User: What is the target, and where does the binder sit?

Model: It is an iron-sulfur flavoprotein from an unclassified Desulfosporosinus, possibly just one domain. The site combines an acidic strand around Trp186, a neighbouring stretch around Val145, and a helix carrying Met167, Leu174 and Phe178. All effects on binding come from modelling, so structures and outcomes alike are computed rather than measured.

User: Here are the sequences.

Target: MGIEILGISASLIPNSNTDRLVLQVLQTSGLDYEFVKLSHLNVGPCRACKACKEDNICKASDNFPELAIKLQAAKGLVIGGYTPSGVLDSFTKTFLERLRSRRHLNGSTEQKYVVTIISGLSKQTRELALKAIGKELLMENMQPVAQLNIEENVPDLTMEDQPVWEMAGQSGKLLAQFITEEIECWLDYE

Starting minibinder: SIERLKKIVKEKIKLAENVVDDDDDDDDDELFAKFGVEITDDDDAVSVRVTNLPSSMGGLNLILRK

The two are predicted to dock like this:
């Protein structure tokens, strides 16, 4: 009865558009999930203690070790971030950096699937952030199913009328198909 | 089945590349040619390679084992 998908939002705003889109992907998947808002957890930067080198397990006293256990058990990840200064937000970047603890000794090679959501004012900024997140997650053997972006000024009251809302629903259904059919998927970088 | 994997590939391309949906089945061939979709159907698996993904994640490979 464990979760199959872990959903993470880096947004600071209560019930943000990012939160709502992450939840829409999770809900439309039809699979068991857990939603986590990073600002409600204590996940700080890596302290470079190197205690993870022998077993790929972070032993810090913050909330990342328990979050890592949930991620390890999950087959899917839905992650939503934003771009406050033209680059990926610090909550998302911190989470991604903490994932390095899992990659020392032939880290987990079990394929996982990911849907990424980024909000921001500039299309170029959102695309660069999505690419950067994707590269970090590929090192975790997390294959992209969909990448969604939100113009930051979209009104809260009409999110369900926006094209991105339907795309999030389609992304949740597609994520479930990859997970349940165990489709092998990878990208070739040149 | 091969048709199921084709539908999955079509949906992934639409989501990744923001391609306008076309309900005509003939357009699947046009869409697949545009994005360089190659399909191999072996005894053990159906494999798909997508070579022309402008979103820059590299060449995409999918395998559905039989």
């Amino acid at each position: 009865m464990g979760i199959e998908i872990l959903g993470i939002s880096a947004s600071l705003i209560p019930n943000s558009n990012t939160d709502r889109l992450v939840l829409q992907v999770l809900q439309t998947s039809g699979l068991d999930y857990e939603f986590v808002k990073l600002s409600h957890l204590n996940v700080g930067p890596c302290r470079a203690c190197k205690a993870c080198k022998e077993d790929n397990i972070c032993k810090a006293s913050d909330n990342f070790p328990e979050l890592a256990i949930k991620l390890q058990a999950a087959k899917g990840l839905v992650i939503g971030g934003y771009t406050p200064s033209g680059v990926l937000d610090s909550f998302t970047k911190t989470f991604l950096e903490r994932l390095r603890s899992r990659r020392h000794l032939n880290g987990s090679t079990e394929q996982k699937y990911v849907v990424t959501i980024i909000s921001g004012l500039s299309k170029q900024t959102r695309e660069l952030a999505l690419k950067a997140i994707g590269k970090e997650l590929l090192m975790e053997n997390m294959q992209p199913v969909a990448q969604l972006n939100i113009e930051e000024n979209v009104p809260d009251l009409t999110m369900e009328d926006q094209p991105v809302w339907e795309m999030a629903g389609q992304s949740g259904k597609l994520l479930a198909q990859f997970i349940t059919e165990e489709i092998e998927c990878w990208l070739d970088y040149e | 089945s091969i048709e199921r994997l084709k539908k999955i590939v079509k949906e992934k391309i639409k989501l990744a590349e923001n391609v306008v949906d076309d309900d005509d089945d003939d357009d699947d061939d046009e869409l697949f040619a545009k994005f360089g979709v190659e399909i191999t159907d072996d005894d053990d698996a159906v494999s798909v390679r997508v070579t022309n993904l402008p979103s820059s994640m590299g060449g995409l490979n999918l395998i559905l084992r039989k």

The first round puts tyrosine in place of the binder's Arg65. What happens?

Model: It comes out behind in the prediction. Arg65, on the binder's third strand, forms a salt bridge with the target's Glu184. Tyrosine lacks that charge, which may explain why the variant has no reliable pose. The starting sequence remains the working design.

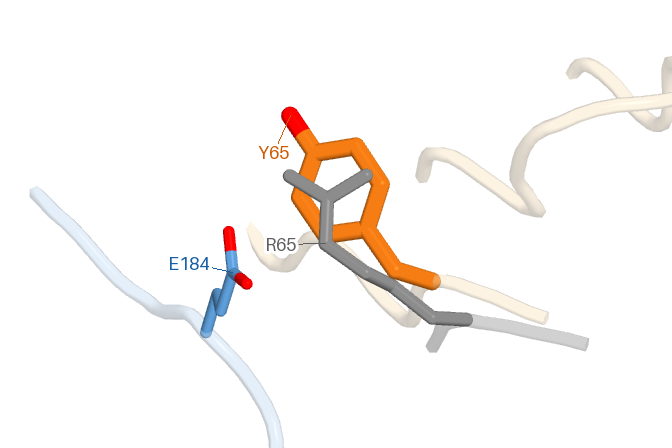
Tyrosine in place of Arg65, overlaid on the earlier pose near Glu184, with the old side chain gray, the new one orange and the target blue. Each close-up shows one of several predicted models, with close polar atoms joined by dashes; the text counts only contacts that most of the models share.

User: What about glutamine in place of Asn61 and lysine in place of Arg65?

Model: The pair is predicted to be deleterious and is dropped. Asn61 pairs its backbone with the target's Trp186, rests against that residue and hydrogen-bonds to Asp188. The variant cannot be placed confidently, although lysine preserves the charge at 65, and either substitution could be responsible.

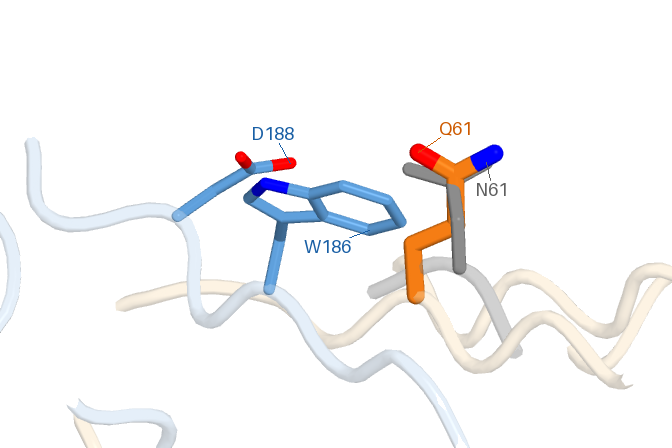
Glutamine in place of Asn61, with the target's Trp186 and Asp188.

User: And serine in place of Arg4, methionine in place of Asn61 and lysine in place of Arg65?

Model: This also falls behind in the prediction and is discarded. Serine cannot reproduce the salt bridge from Arg4, on the binder's first helix, to the target's Glu181. With the pose again uncertain, the cause stays open, though every variant so far gives up Arg65.

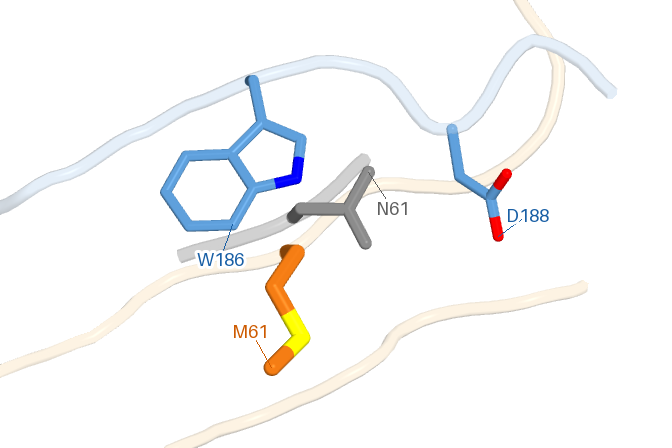
Methionine in place of Asn61, with the target's Trp186 and Asp188.

User: Next come methionine in place of Lys12, arginine in place of Gly59 and arginine in place of Ile63.

Model: These come out far ahead in the prediction and give the new working design. Lys12 hydrogen-bonds to the target backbone at Pro144 and Val145, whereas methionine nestles against Val145 and Phe178, a nonpolar patch that plausibly suits it. The arginines preserve the strand's backbone pairing and add salt bridges, Arg59 to Glu190 and Arg63 to Glu184. The binder's Ser56 also gains contact with Leu130, Lys131 and Gln147. The credit belongs to the combination.

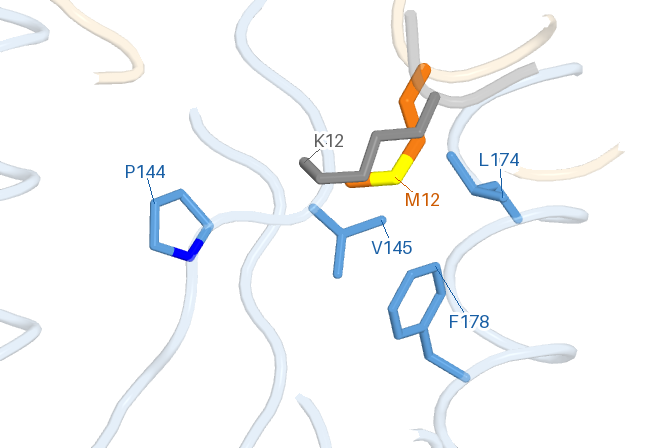
Methionine in place of Lys12, with the target's Pro144, Val145, Leu174 and Phe178.

User: How do phenylalanine in place of Met57 and histidine in place of Asn61 fare?

Model: They are predicted to be neutral and are not kept. In a binder loop, Phe57 extends methionine's contact with Gln147 to Pro144, Ala146 and Leu187. His61 stays on Trp186 but loses the hydrogen bond to Asp188, and the binder's Arg49 loses its salt bridge there. Gains and losses may cancel.

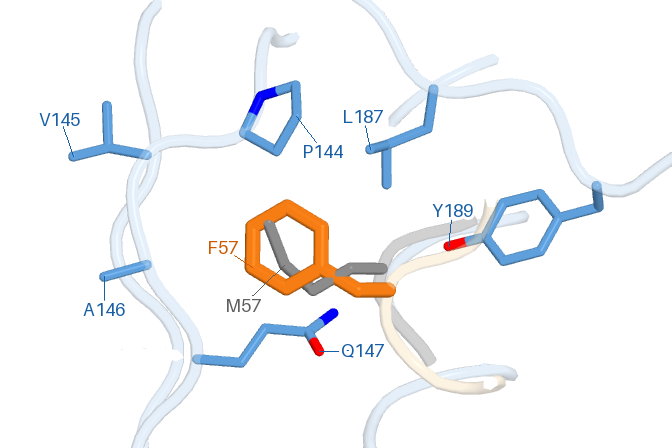
Phenylalanine in place of Met57, with the target's Pro144, Val145, Ala146, Gln147, Leu187 and Tyr189.

User: What about histidine in place of Arg59 together with histidine in place of Asn61?

Model: The prediction puts this ahead, and both join the working design. His59 trades the Glu190 salt bridge for packing against Asp188, while His61 stays on Trp186 without the hydrogen bond to Asp188. Backbone pairing persists at both positions. The contacts are mostly losses and do not explain the gain.

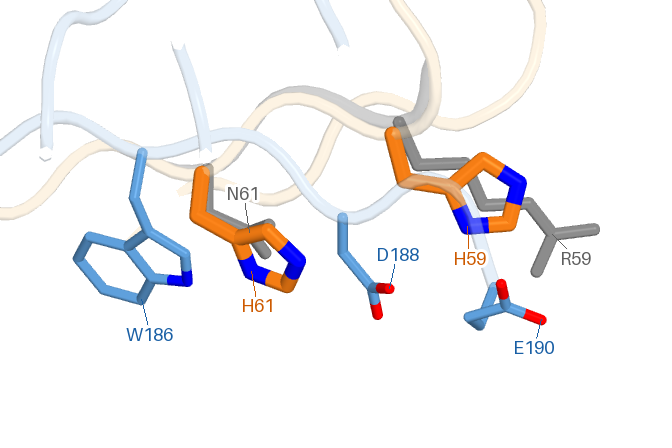
Histidines in place of Asn61 and Arg59, with the target's Trp186, Asp188 and Glu190.

User: Then tyrosine in place of Arg4, aspartate in place of Glu11 and isoleucine in place of His61?

Model: That is predicted to be strongly deleterious, so none is retained. Tyr4 replaces the Glu181 salt bridge with a hydrogen bond and packing. Asp11, like glutamate, only grazes the target's Leu174, and Ile61 keeps the Trp186 contacts. The lost charge pair is a possible cause, but is not isolated.

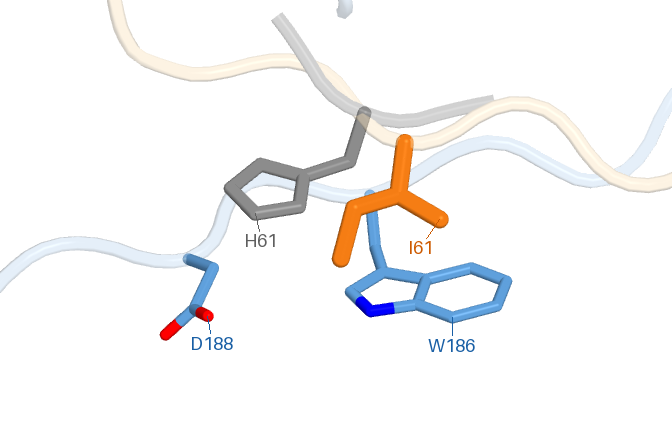
Isoleucine in place of His61, with the target's Trp186 and Asp188.

User: What do phenylalanine in place of Met57 and phenylalanine in place of Leu60 do?

Model: They come out level in the prediction, leaving the working design unchanged. Phe57 again spreads beyond Gln147, and Phe60 adds Phe178 and Cys185 to leucine's contact with Leu187. The binder's Leu62, meanwhile, loses Cys185. Larger rings seem to fit here without adding anything overall.

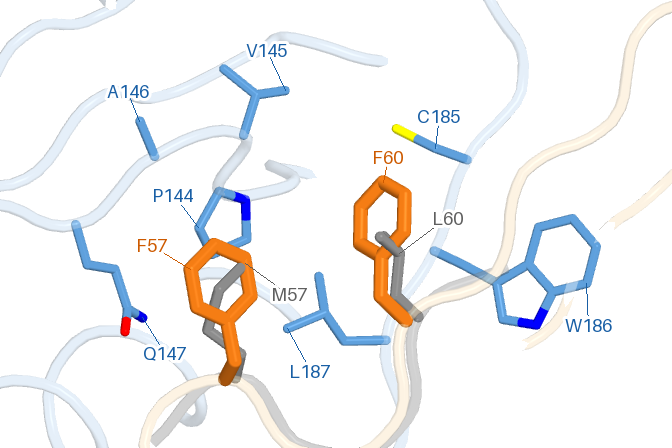
Phenylalanines in place of Met57 and Leu60, with the target's Pro144 to Gln147 and Cys185 to Leu187.

User: And phenylalanine in place of Ser56 with isoleucine in place of Leu60?

Model: This is predicted to be neutral and is set aside. Phe56 loses serine's side-chain hydrogen bond to Gln147, but keeps its backbone bonds to Gln147 and Tyr189 and reaches Glu127. Ile60 sits on Leu187 as leucine does. The serine hydroxyl therefore looks dispensable.

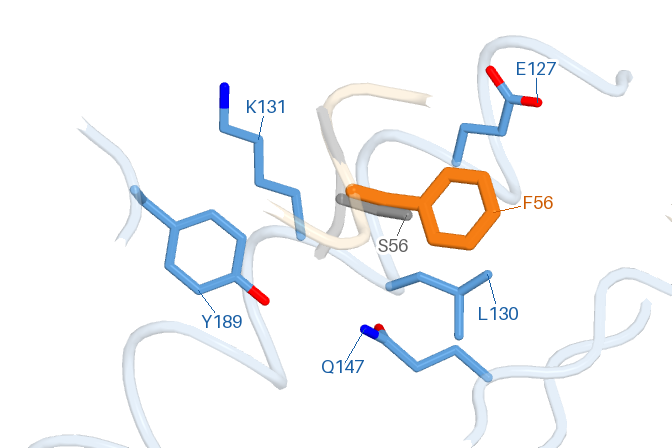
Phenylalanine in place of Ser56, with the target's Glu127, Leu130, Lys131, Gln147 and Tyr189.

User: What about proline in place of Ser56 and leucine in place of Met57?

Model: The pair lands far behind in the prediction and is dropped. Pro56 touches only Lys131, losing Leu130 and the hydrogen bonds to Gln147 and Tyr189, while Leu57 shifts from Gln147 to Leu187. Proline has no backbone NH and restricts the loop's shape, so it may break the anchoring that phenylalanine preserves. Leucine could contribute too.

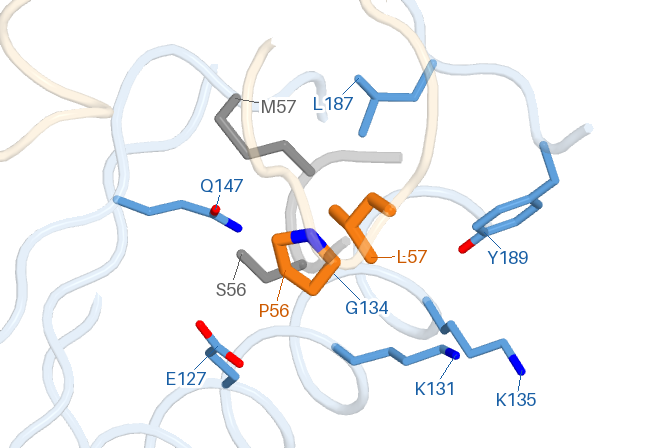
Proline in place of Ser56 and leucine in place of Met57, amid target residues including Lys131, Gln147, Leu187 and Tyr189.

User: Next are alanine in place of Glu11 and valine in place of Asp21.

Model: They are predicted to be beneficial and enter the working design. Ala11 settles against the target's Leu174, which glutamate only brushes. In the binder's loop, Asp21 has no lasting contact, whereas Val21 lies against Gln170 and hydrogen-bonds to it through the backbone. Removing acidic groups near an acidic target may help, though the two effects cannot be separated.

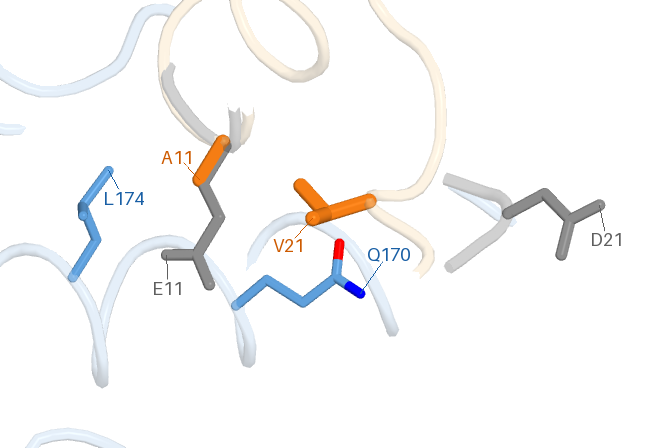
Valine in place of Asp21 and alanine in place of Glu11, with the old binder overlaid on the new pose near the target's Gln170 and Leu174.

User: How about phenylalanine in place of Val21 and lysine in place of His61?

Model: These come out far behind in the prediction and are not carried forward. Phe21 keeps the Gln170 contacts and Lys61 keeps those with Trp186. The binder's His59 slips off Glu190, which it touches in the working design, but that hardly explains so large a drop.

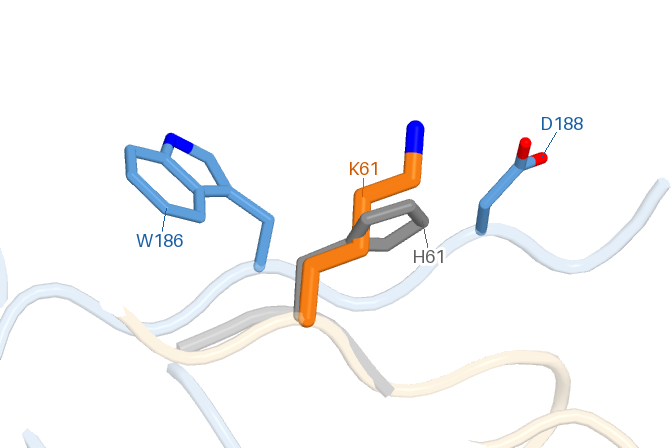
Lysine in place of His61, with the target's Trp186 and Asp188.

User: What does arginine in place of His59 do alone?

Model: It is predicted to be neutral, so histidine stays. Arginine retains the backbone pairing and packing, and adds salt bridges to Asp188 and Glu190. These apparently bring no net benefit, which also cautions against crediting His59 alone for the earlier gain with two histidines.

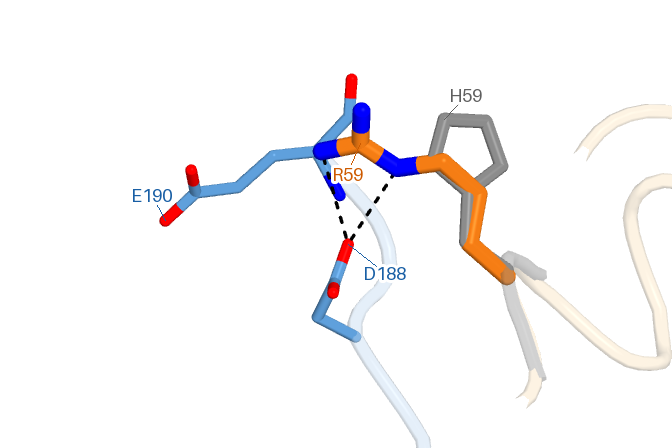
Arginine in place of His59, with the target's Asp188 and Glu190.

User: And aspartate in place of Val20, methionine in place of His59 and proline in place of His61?

Model: The set is predicted to be strongly deleterious and is discarded. No dependable pose emerges, so explanations are tentative. The binder's Val20 lies against Pro163, Glu166 and Met167, an unpromising spot for a negative charge. Proline at 61 cannot donate a backbone hydrogen bond to Trp186. Methionine's part is unknown.

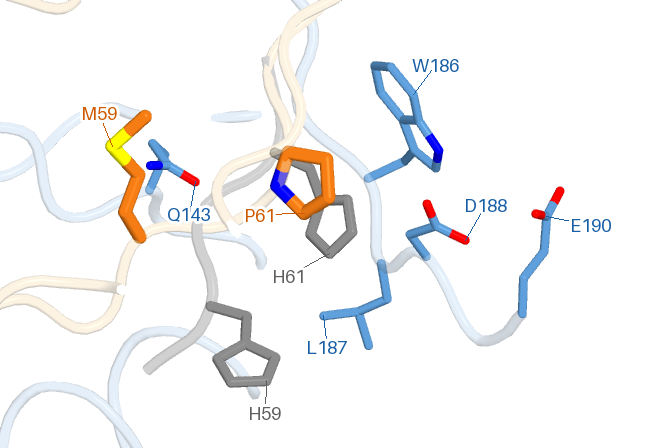
Proline in place of His61 and methionine in place of His59, with the target's Gln143, Trp186, Leu187, Asp188 and Glu190.

User: What about valine in place of Leu62?

Model: It comes out ahead in the prediction and is kept. Leucine presses against the target's Phe178 and Cys185, while valine only skims Ile183, Glu184 and Cys185. The binder's Leu64 now packs against Ile183. Perhaps the smaller side chain, which favors strands, lets this one seat better.

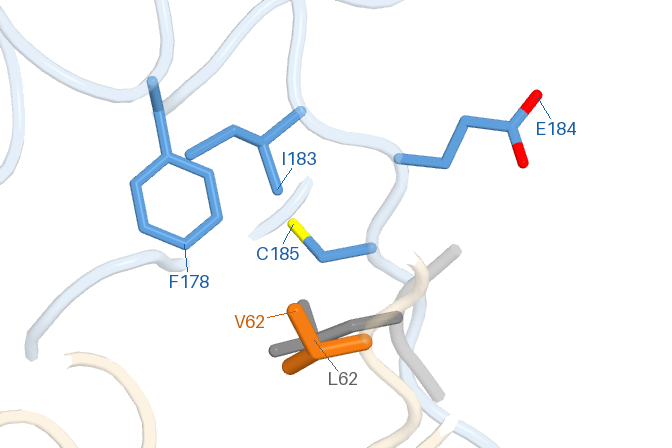
Valine in place of Leu62, with the target's Phe178, Ile183, Glu184 and Cys185.

User: Which design is best overall?

Model: This last one, which comes out far ahead of the start in the prediction, with a confidently modelled interface. Its new residues are Ala11, Met12, Val21, His59, His61, Val62 and Arg63.

Final sequence: SIERLKKIVKAMIKLAENVVVDDDDDDDDELFAKFGVEITDDDDAVSVRVTNLPSSMGHLHVRLRK

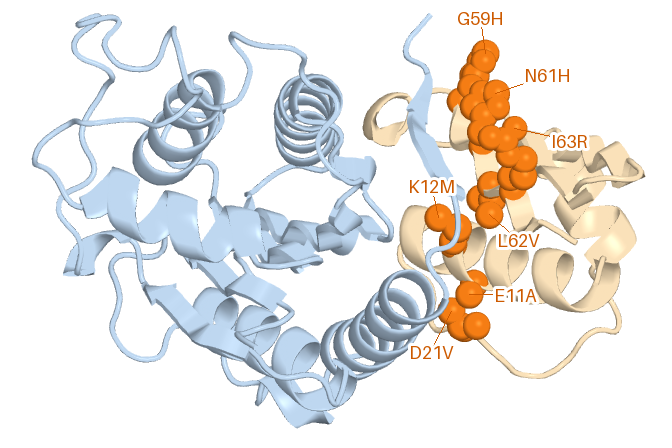
The final complex, with the target pale blue, the binder pale orange and side chains that differ from the start as orange spheres.

User: What does this target want from a binder?

Model: The predictions favor a strand whose positions 59, 61 and 63 pair with the backbone of the target's Asp188, Trp186 and Glu184. Histidine suits 61, and histidine or arginine suits 59. They favor arginines at 63 and 65 facing Glu184, and at 4 facing Glu181.

Nonpolar side chains supply much of the rest: the binder's Ile8 and Met12 against Phe178, Ala11 by Leu174, Leu15 and Val20 against Met167, Val21 on Gln170, Leu60 on Leu187, and a compact Val62 with Leu64 near Ile183. Position 56 seems to need its backbone hydrogen bonds more than a particular side chain.

The predictions argue against replacing Arg4 or Arg65, proline at 56 or 61, and acidic residues at 11, 20 or 21, although most of that evidence comes from combined substitutions. Extra aromatic bulk at 56, 57 or 60 brings no predicted gain.